Minibinder design against a Planctomycetaceae DUF1559 domain

This site asks a binder to satisfy two kinds of chemistry at once. Aromatic and aliphatic side chains offer nonpolar surface to bury, but among them lie acids, arginines and neutral polar groups that need partners if they are shielded from water. The target is a DUF1559 domain-containing protein from Planctomycetaceae, and the starting design is a 65-residue minibinder that meets it with two helices. All structures and binding changes here are computed, and none is measured in the lab.

Target sequence: MKQIGLALHNYYETHDSLPPGATLGKNQTPYHSWQAMILPFLDQLYLYRQIHFNEPWDASVNQEVFKQKIPEYLNPKTKAKISPEGYSLSHYVGNELVLKPNIRMKFEEIQDGSSNTILAIETGENFKPWGDPTALTKPVNIISPKKKSPSTGGYYILLCDGRVHYVSEDIDPSILKALSTPDGGEEVGEY

Starting design: MSKEIEEKIKEVREELEKVKEGIKVYRGAIFTGDEELMEILYELLEEAVEFNKELRVLYELRRRQ

Co-folded model of the target and the binder:
């Protein structure tokens, strides 16, 4: 997870924004993931060059690329690594309130501050391929005592400032909402 | 030593800024399918990655002084 944070910050230093949560193609349909967009900053430029970004991620021309494992997207302790279709998984999902489709978010737009806003979350179940542009969600849909956590009783989160932090599955829902929103202006309690 | 490190940091940052300006111009090339434009972008991205790595090394050297 820390390497994902470094790659996103290196992307930011190069592009003057966070990546879009997903690229859009024909008819505003999601074509490619933010995980694909940051590949150059994970030492995967050679793989990035093989992607046909003008075609959907799961088009035949792209399928072999997205079957490649990206070590930074996999937790070694999690056994599920490949989808039923053969695509390599990501054990991390982006916060859709920050990594928005077709939007290049800047840190100045994160009014709650980068140190208190979730960028990505480790998931314990329902893993999607790292190439899947729909691997975005609100943190409240992941962090819950009713969901399967990747660690006993909680979740690792990546904050917009690059810190990795552990949160309990029992986190106060109002605190979780405040951590999820970049521009809510809410007071963030102890977590 | 620290003056030389600061001068090198300045040089690398200046080169990176030129690369970043090029990336802004060519970043849309990956959506066009134009192989010549995409190759320009890939070369710029490769340069940016290498400059970012060089800066990380230089910042670490400066911090240890």
């Amino acid at each position: 997870m820390k390497q994902i944070g470094l790659a996103l910050h290196n992307y930011y230093e190069t592009h003057d924004s966070l990546p879009p949560g997903a690229t859009l193609g024909k008819n505003q349909t999601p074509y490619h993931s933010w995980q694909a967009m940051i590949l150059p900053f994970l030492d995967q430029l050679y793989l990035y060059r093989q992607i046909h970004f003008n075609e959907p991620w799961d088009a035949s021309v792209n399928q072999e690329v997205f079957k490649q494992k990206i070590p930074e997207y996999l937790n070694p302790k999690t056994k599920a690594k490949i989808s039923p279709e053969g695509y390599s998984l990501s054990h991390y999902v982006g916060n859709e309130l920050v990594l928005k489709p077709n939007i290049r978010m800047k840190f100045e737009e994160i009014q709650d501050g980068s140190s208190n806003t979730i960028l990505a979350i480790e998931t314990g179940e329902n893993f999607k391929p790292w190439g899947d542009p729909t691997a975005l969600t609100k943190p409240v849909n992941i962090i819950s005592p009713k969901k399967k956590s990747p660690s006993t009783g909680g979740y690792y989160i990546l904050l917009c400032d690059g810190r990795v932090h552990y949160v309990s599955e029992d986190i106060d829902p109002s605190i979780l909402k405040a951590l999820s929103t970049p521009d809510g202006g809410e007071e963030v309690g102890e977590y | 030593m620290s003056k030389e490190i600061e001068e090198k940091i300045k040089e690398v940052r200046e080169e990176l800024e030129k690369v970043k300006e090029g990336i802004k111009v060519y970043r849309g090339a990956i959506f066009t399918g134009d192989e010549e434009l995409m190759e320009i972008l890939y070369e710029l991205l490769e340069e940016a990655v290498e400059f970012n790595k060089e800066l990380r090394v230089l910042y670490e050297l400066r911090r240890r002084q």

The binder's first helix runs past target residues E13 through D16 and R104, then reaches T23 and F53. Its second helix lies along target P40, F41, L45 and Y48, with salt bridges to target D43 and R49. Mutations always refer to the binder, and each mutant is made from the best design so far, initially the starting design.

The L45Y+A48E+K53T substitutions are predicted to reduce affinity sharply. Beforehand, binder L45 packs against target Y48, binder A48 grazes target T14, and binder K53 pairs with target D43. The mutant cannot be placed on the target with confidence, so its contacts are unknown. Added bulk, an acid near T14 and removal of the lysine's charge are all possible causes.

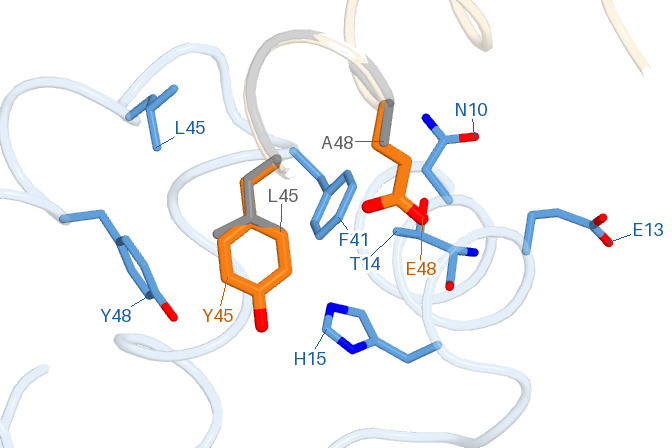
L45Y and A48E are laid onto the earlier design's pose near target T14, F41, L45 and Y48, with old side chains gray, new ones orange and target residues blue. These views use one predicted model apiece and draw its polar contacts as dashes; the text follows the consensus of the predictions, so the two can differ.

In simulations of the complex, the F31Q mutant is predicted to bind less favorably than the best design so far. The phenylalanine packs against target T23 and F53, whereas glutamine only brushes target T23, L24 and N54. Binder R27 also loses its hydrogen bond to the backbone of target H15. A flexible, polar amide seems a poor replacement for a broad nonpolar ring on this patch.

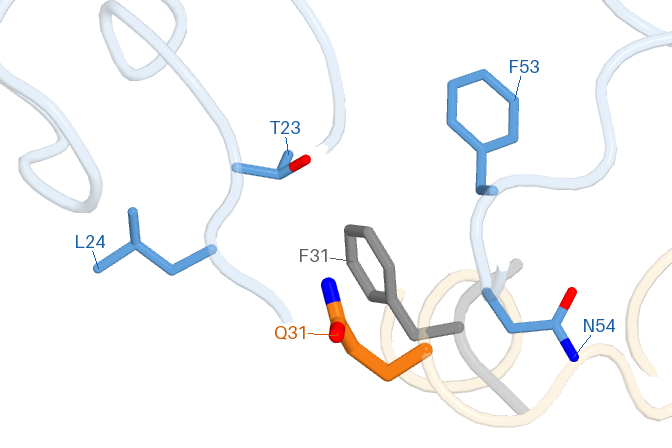
F31Q is shown with target T23, L24, F53 and N54.

Calculations indicate that R27N+G33A+E46D disfavors complex formation. Asparagine at binder position 27 barely reaches target H15 and R104, both of which the arginine contacts. Binder loop position 33 still grazes target N54, and the shorter acid at 46 still rests on target L45. Elsewhere, binder Y42 gains a hydrogen bond to the backbone of target R49, but binder F31 stops packing against target F53. That lost aromatic contact may matter, though it cannot be traced to one mutation.

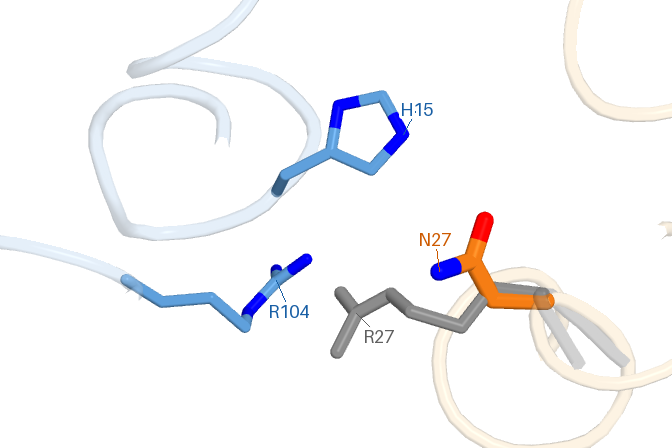
R27N is shown with target H15 and R104.

For the I30A+E39I+K53M mutant, predicted binding deteriorates greatly. Binder I30 gives up its packing on target F53, while the salt bridges from binder E39 to target R49 and from binder K53 to target D43 disappear. None of the replacements holds a steady contact, and new packing of binder K24 on target D16 is the only gain. Stripping contacts from both helices at once probably explains the size of the loss.

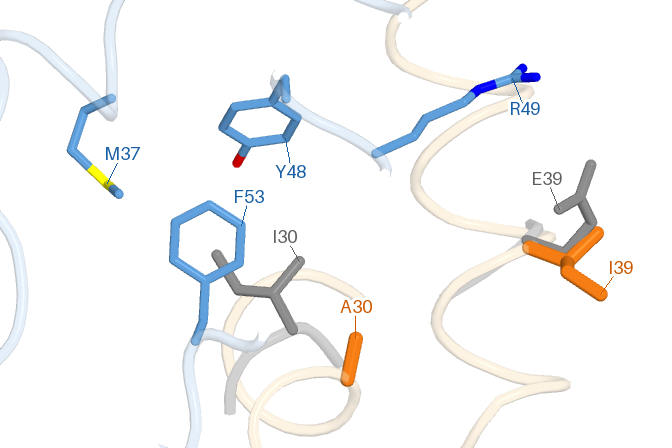
I30A and E39I are shown with target M37, Y48, R49 and F53.

The modelled affinity of K20R+I30V+E39D trails that of the best design so far. Arginine at binder position 20 keeps the lysine's salt bridge to target D16 and its hydrogen bond to the backbone of target E13, while its packing shifts from E13 and T14 to T14 and D16. Binder V30 still meets target F53, binder D39 still pairs with target R49, and binder L45 gains contact with target L45. With so much preserved, the contacts do not explain the decline.

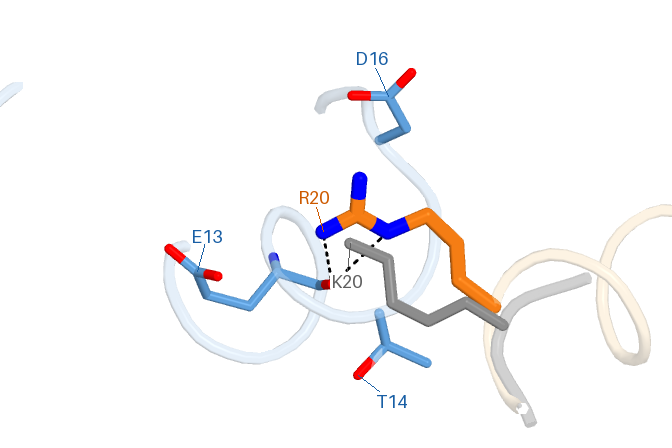
K20R is shown with target E13, T14 and D16.

The R56Q substitution is predicted to be neutral for affinity. The binder's arginine makes only a glancing contact with target L6, and the glutamine an equally faint one with target N10. This position appears to lie at the rim of the interface, where its positive charge contributes little.

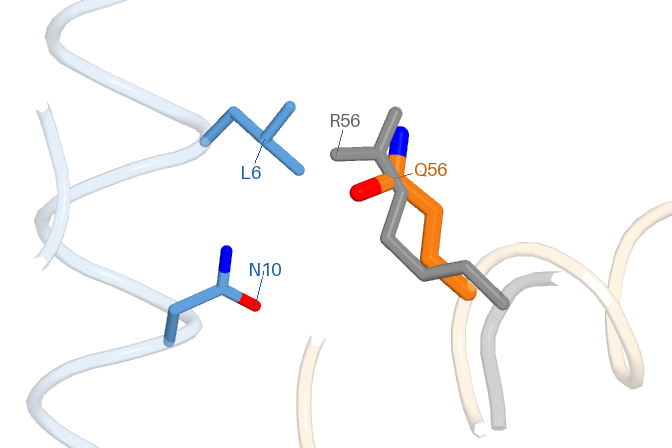
R56Q is shown with target L6 and N10.

In simulations, the L61I mutant is predicted to bind about as favorably as the best design so far. Binder position 61 lies near the end of the second helix, and neither leucine nor isoleucine makes lasting contact with the target, so the exchange has little chance to affect the interface.

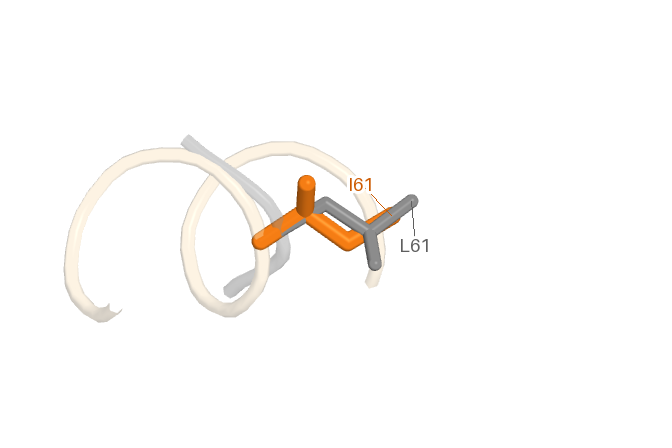
L61I is shown with no target residue close enough to be drawn.

Calculations indicate that L16F favors complex formation, and this mutant becomes the best design so far. The leucine in the binder's first helix has no steady target contact, but phenylalanine packs against target E13 and T14. Even these polar residues have carbon-rich stretches, and the ring probably helps by reaching far enough to cover them. Packing also appears between binder L45 and target L45, and between binder N52 and target N10. The gain comes despite the loss of hydrogen bonds from binder R27 to the target H15 backbone and from binder N52 to target T14.

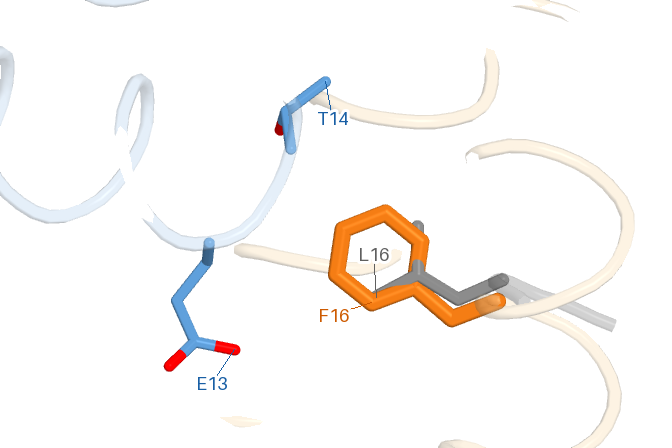
L16F is shown with target E13 and T14.

For the E39Q mutant, made with L16F now in place, predicted binding is essentially unchanged. The salt bridge from binder position 39 to target R49 becomes a hydrogen bond. Glutamine keeps the length of glutamate and can still accept a hydrogen bond from arginine, which suggests that a polar partner with this reach is enough, even without a charge.

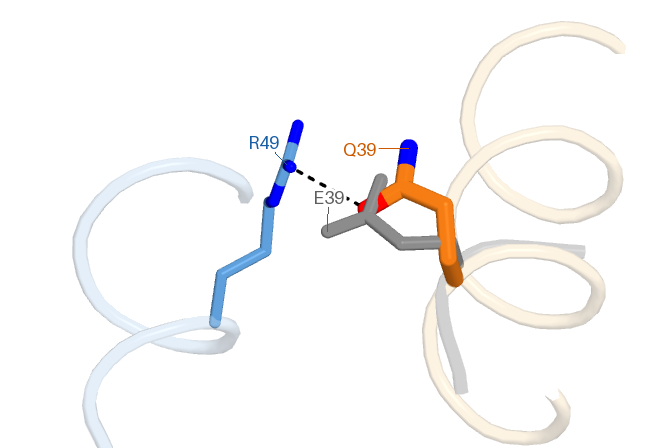
E39Q is shown with target R49.

The computed affinity of I5T+R13K+K18P falls far below that of the best design so far. Binder I5 and K18 have no steady target contacts to lose, and binder R13 only skims target E13, yet the mutant yields no reliable bound arrangement. Damage to the binder's own fold is a plausible reason. Proline lacks the backbone hydrogen that a mid-helix position needs, and threonine may weaken packing within the binder.

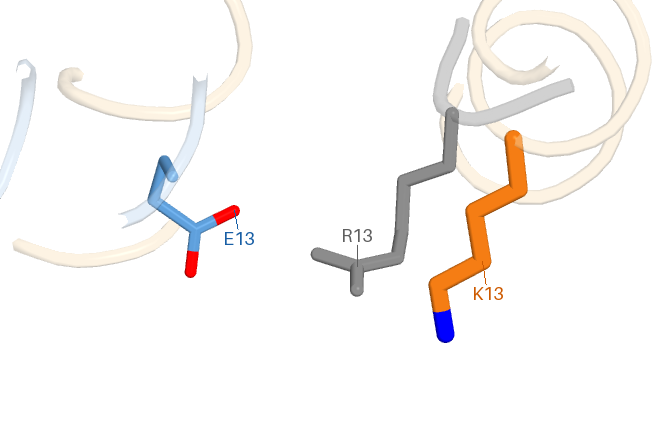
R13K is laid onto the earlier design's pose beside target E13.

The N52L substitution is predicted to cause a large drop in affinity. The binder's asparagine packs against target N10, close to target E13 and T14, while the leucine mutant has no dependable placement on the target. The two side chains are similar in size, so the likely problem is chemical: leucine would cover polar target groups without offering them hydrogen bonds.

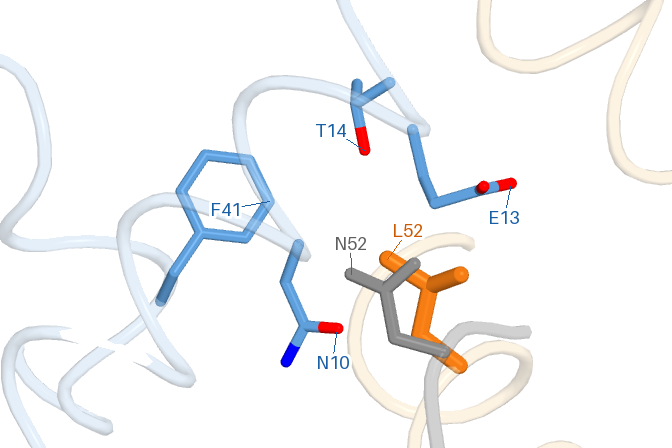
N52L is laid onto the earlier design's pose among target N10, E13, T14 and F41.

In simulations, the E15D+E54Q+R56Q mutant is expected to bind about as well as the best design so far. Binder positions 15 and 54 have no steady contact with the target before or after mutation. Binder R56 packs on target L6 in this background, and glutamine gives that contact up without evident cost, again suggesting a peripheral role.

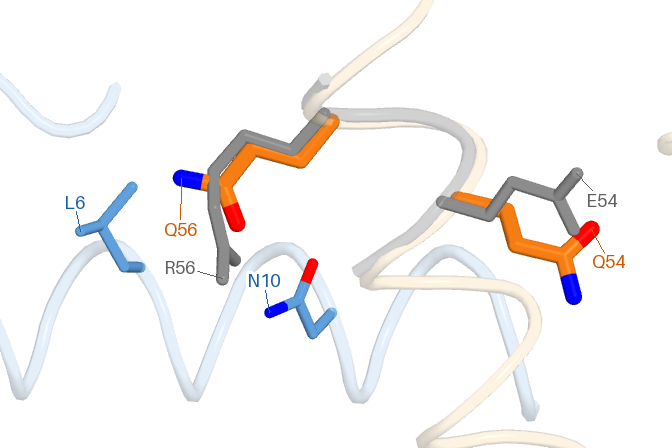
R56Q and E54Q are shown with target L6 and N10.

Calculations indicate that R13K alone is neutral toward complex formation. Lysine loses the faint contact between the binder's arginine and target E13, while binder N52 picks up a hydrogen bond to that glutamate. Because this mutation is tolerated by itself, the earlier collapse with I5T+R13K+K18P more likely stems from the threonine, the proline or both.

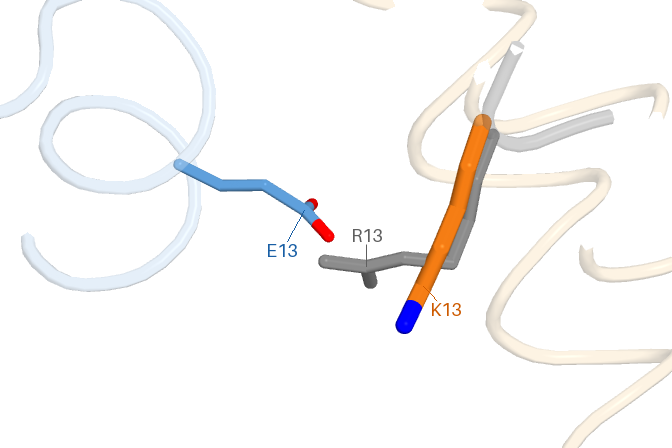
R13K is shown with target E13.

For the R27E mutant, predicted binding stays about the same. The binder's arginine packs against target R104, bringing like charges together, and glutamate replaces that arrangement with a salt bridge. The contacts look better and do not explain the flat result. One possibility is that water competes well for these charges, leaving little net benefit from pairing them.

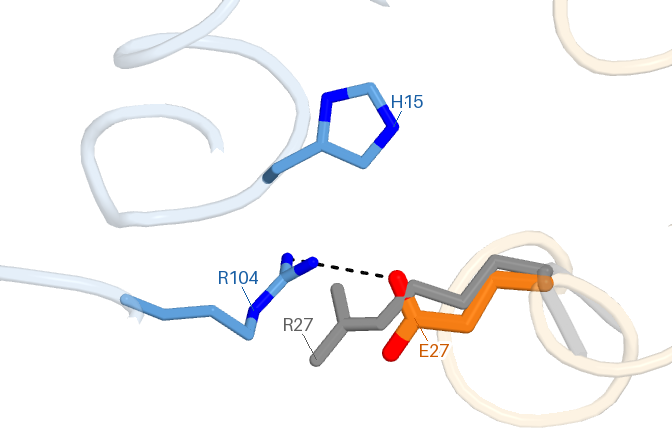
R27E is shown with target H15 and R104.

The modelled affinity of R27E+N52Q+R56Q exceeds that of the best design so far, and all three mutations are carried forward alongside L16F. Binder E27 pairs with target R104, and binder Q56 lets go of target L6. Where binder N52 simply packs on target N10, the longer glutamine packs on N10 and F41 and hydrogen bonds to E13, T14 and the N10 backbone. Binder I30 gains packing on target M37, while binder F16 and A48 lose packing on target T14, and binder L45 on target L45. Since R27E and R56Q each appear neutral alone, N52Q is the likeliest contributor, but it is never tested alone and the gain may depend on the combination.

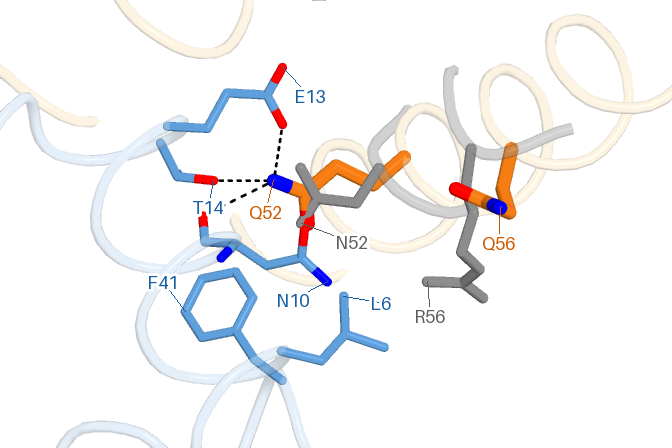
N52Q and R56Q are shown with target L6, N10, E13, T14 and F41.

The F31L+E46L+V49A substitutions are predicted to reduce affinity. Leucine at binder position 31 keeps the contact with target F53 but loses T23, and leucine at 46 packs on target L45 as the glutamate does. Alanine at 49 gives up the valine's packing on target F41 and just grazes P40. Binder L45 gains contact with target P40, but binder I30 loses target M37 and Y48. The smaller side chains at 31 and 49 may leave the nonpolar surface underfilled, though their effects are not separated.

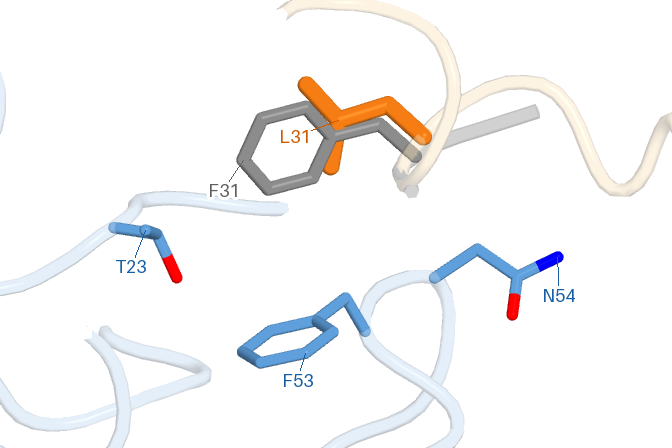
F31L is shown with target T23, F53 and N54.

In simulations, the F16N+I30P+V49L mutant is predicted to bind far less favorably than the best design so far. Asparagine at binder position 16 loses the ring's contact with target E13. Proline at 30 keeps target F53, loses M37 and Y48, and may distort the first helix. Leucine at 49 extends its packing from target F41 to P40 and L45, and binder L45 also meets target L45. However, binder E46 loses its packing on target L45, binder Q52 its hydrogen bond to target E13, and binder K53 its salt bridge to target D43. Any benefit or cost of the leucine is hidden among these changes.

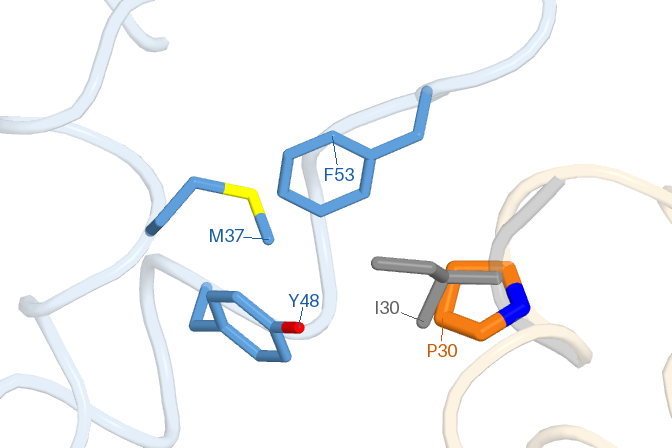
I30P is shown with target M37, Y48 and F53.

The best design overall carries L16F+R27E+N52Q+R56Q. It has a confidently modelled interface and is predicted to bind better than the starting design.

Final design: MSKEIEEKIKEVREEFEKVKEGIKVYEGAIFTGDEELMEILYELLEEAVEFQKELQVLYELRRRQ

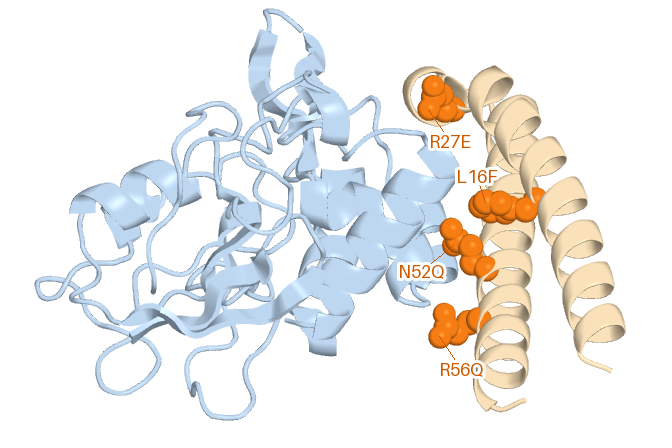
The whole final complex is shown with the target pale blue, the binder pale orange and the side chains that differ from the start as orange spheres.

The predictions favor a binder that covers the target's nonpolar surface while supplying partners to the polar groups beside it. Single mutations support phenylalanine at binder position 16, against target E13, and at 31, against target T23 and F53. They also support a polar side chain at binder position 52. The best design uses glutamine there, spanning target N10, E13, T14 and F41. Evidence from combined mutations is less direct, but favors keeping binder I30 against target M37, Y48 and F53, binder L45 against target Y48, and binder V49 against target F41. Binder Y42 also packs on target Y48 and R49, but is untested.

Among the charged contacts, the models favor retaining binder K20 opposite target D16 and binder K53 opposite target D43, although neither is tested alone. Binder position 39 accepts glutamate or glutamine opposite target R49, and 27 accepts either charge beside target R104. Binder positions 13, 15, 54, 56 and 61 tolerate the modest changes tried. The predictions argue against leucine at binder position 52 and glutamine at 31 and, less directly, against proline within the first helix or removing several packing contacts and salt bridges together.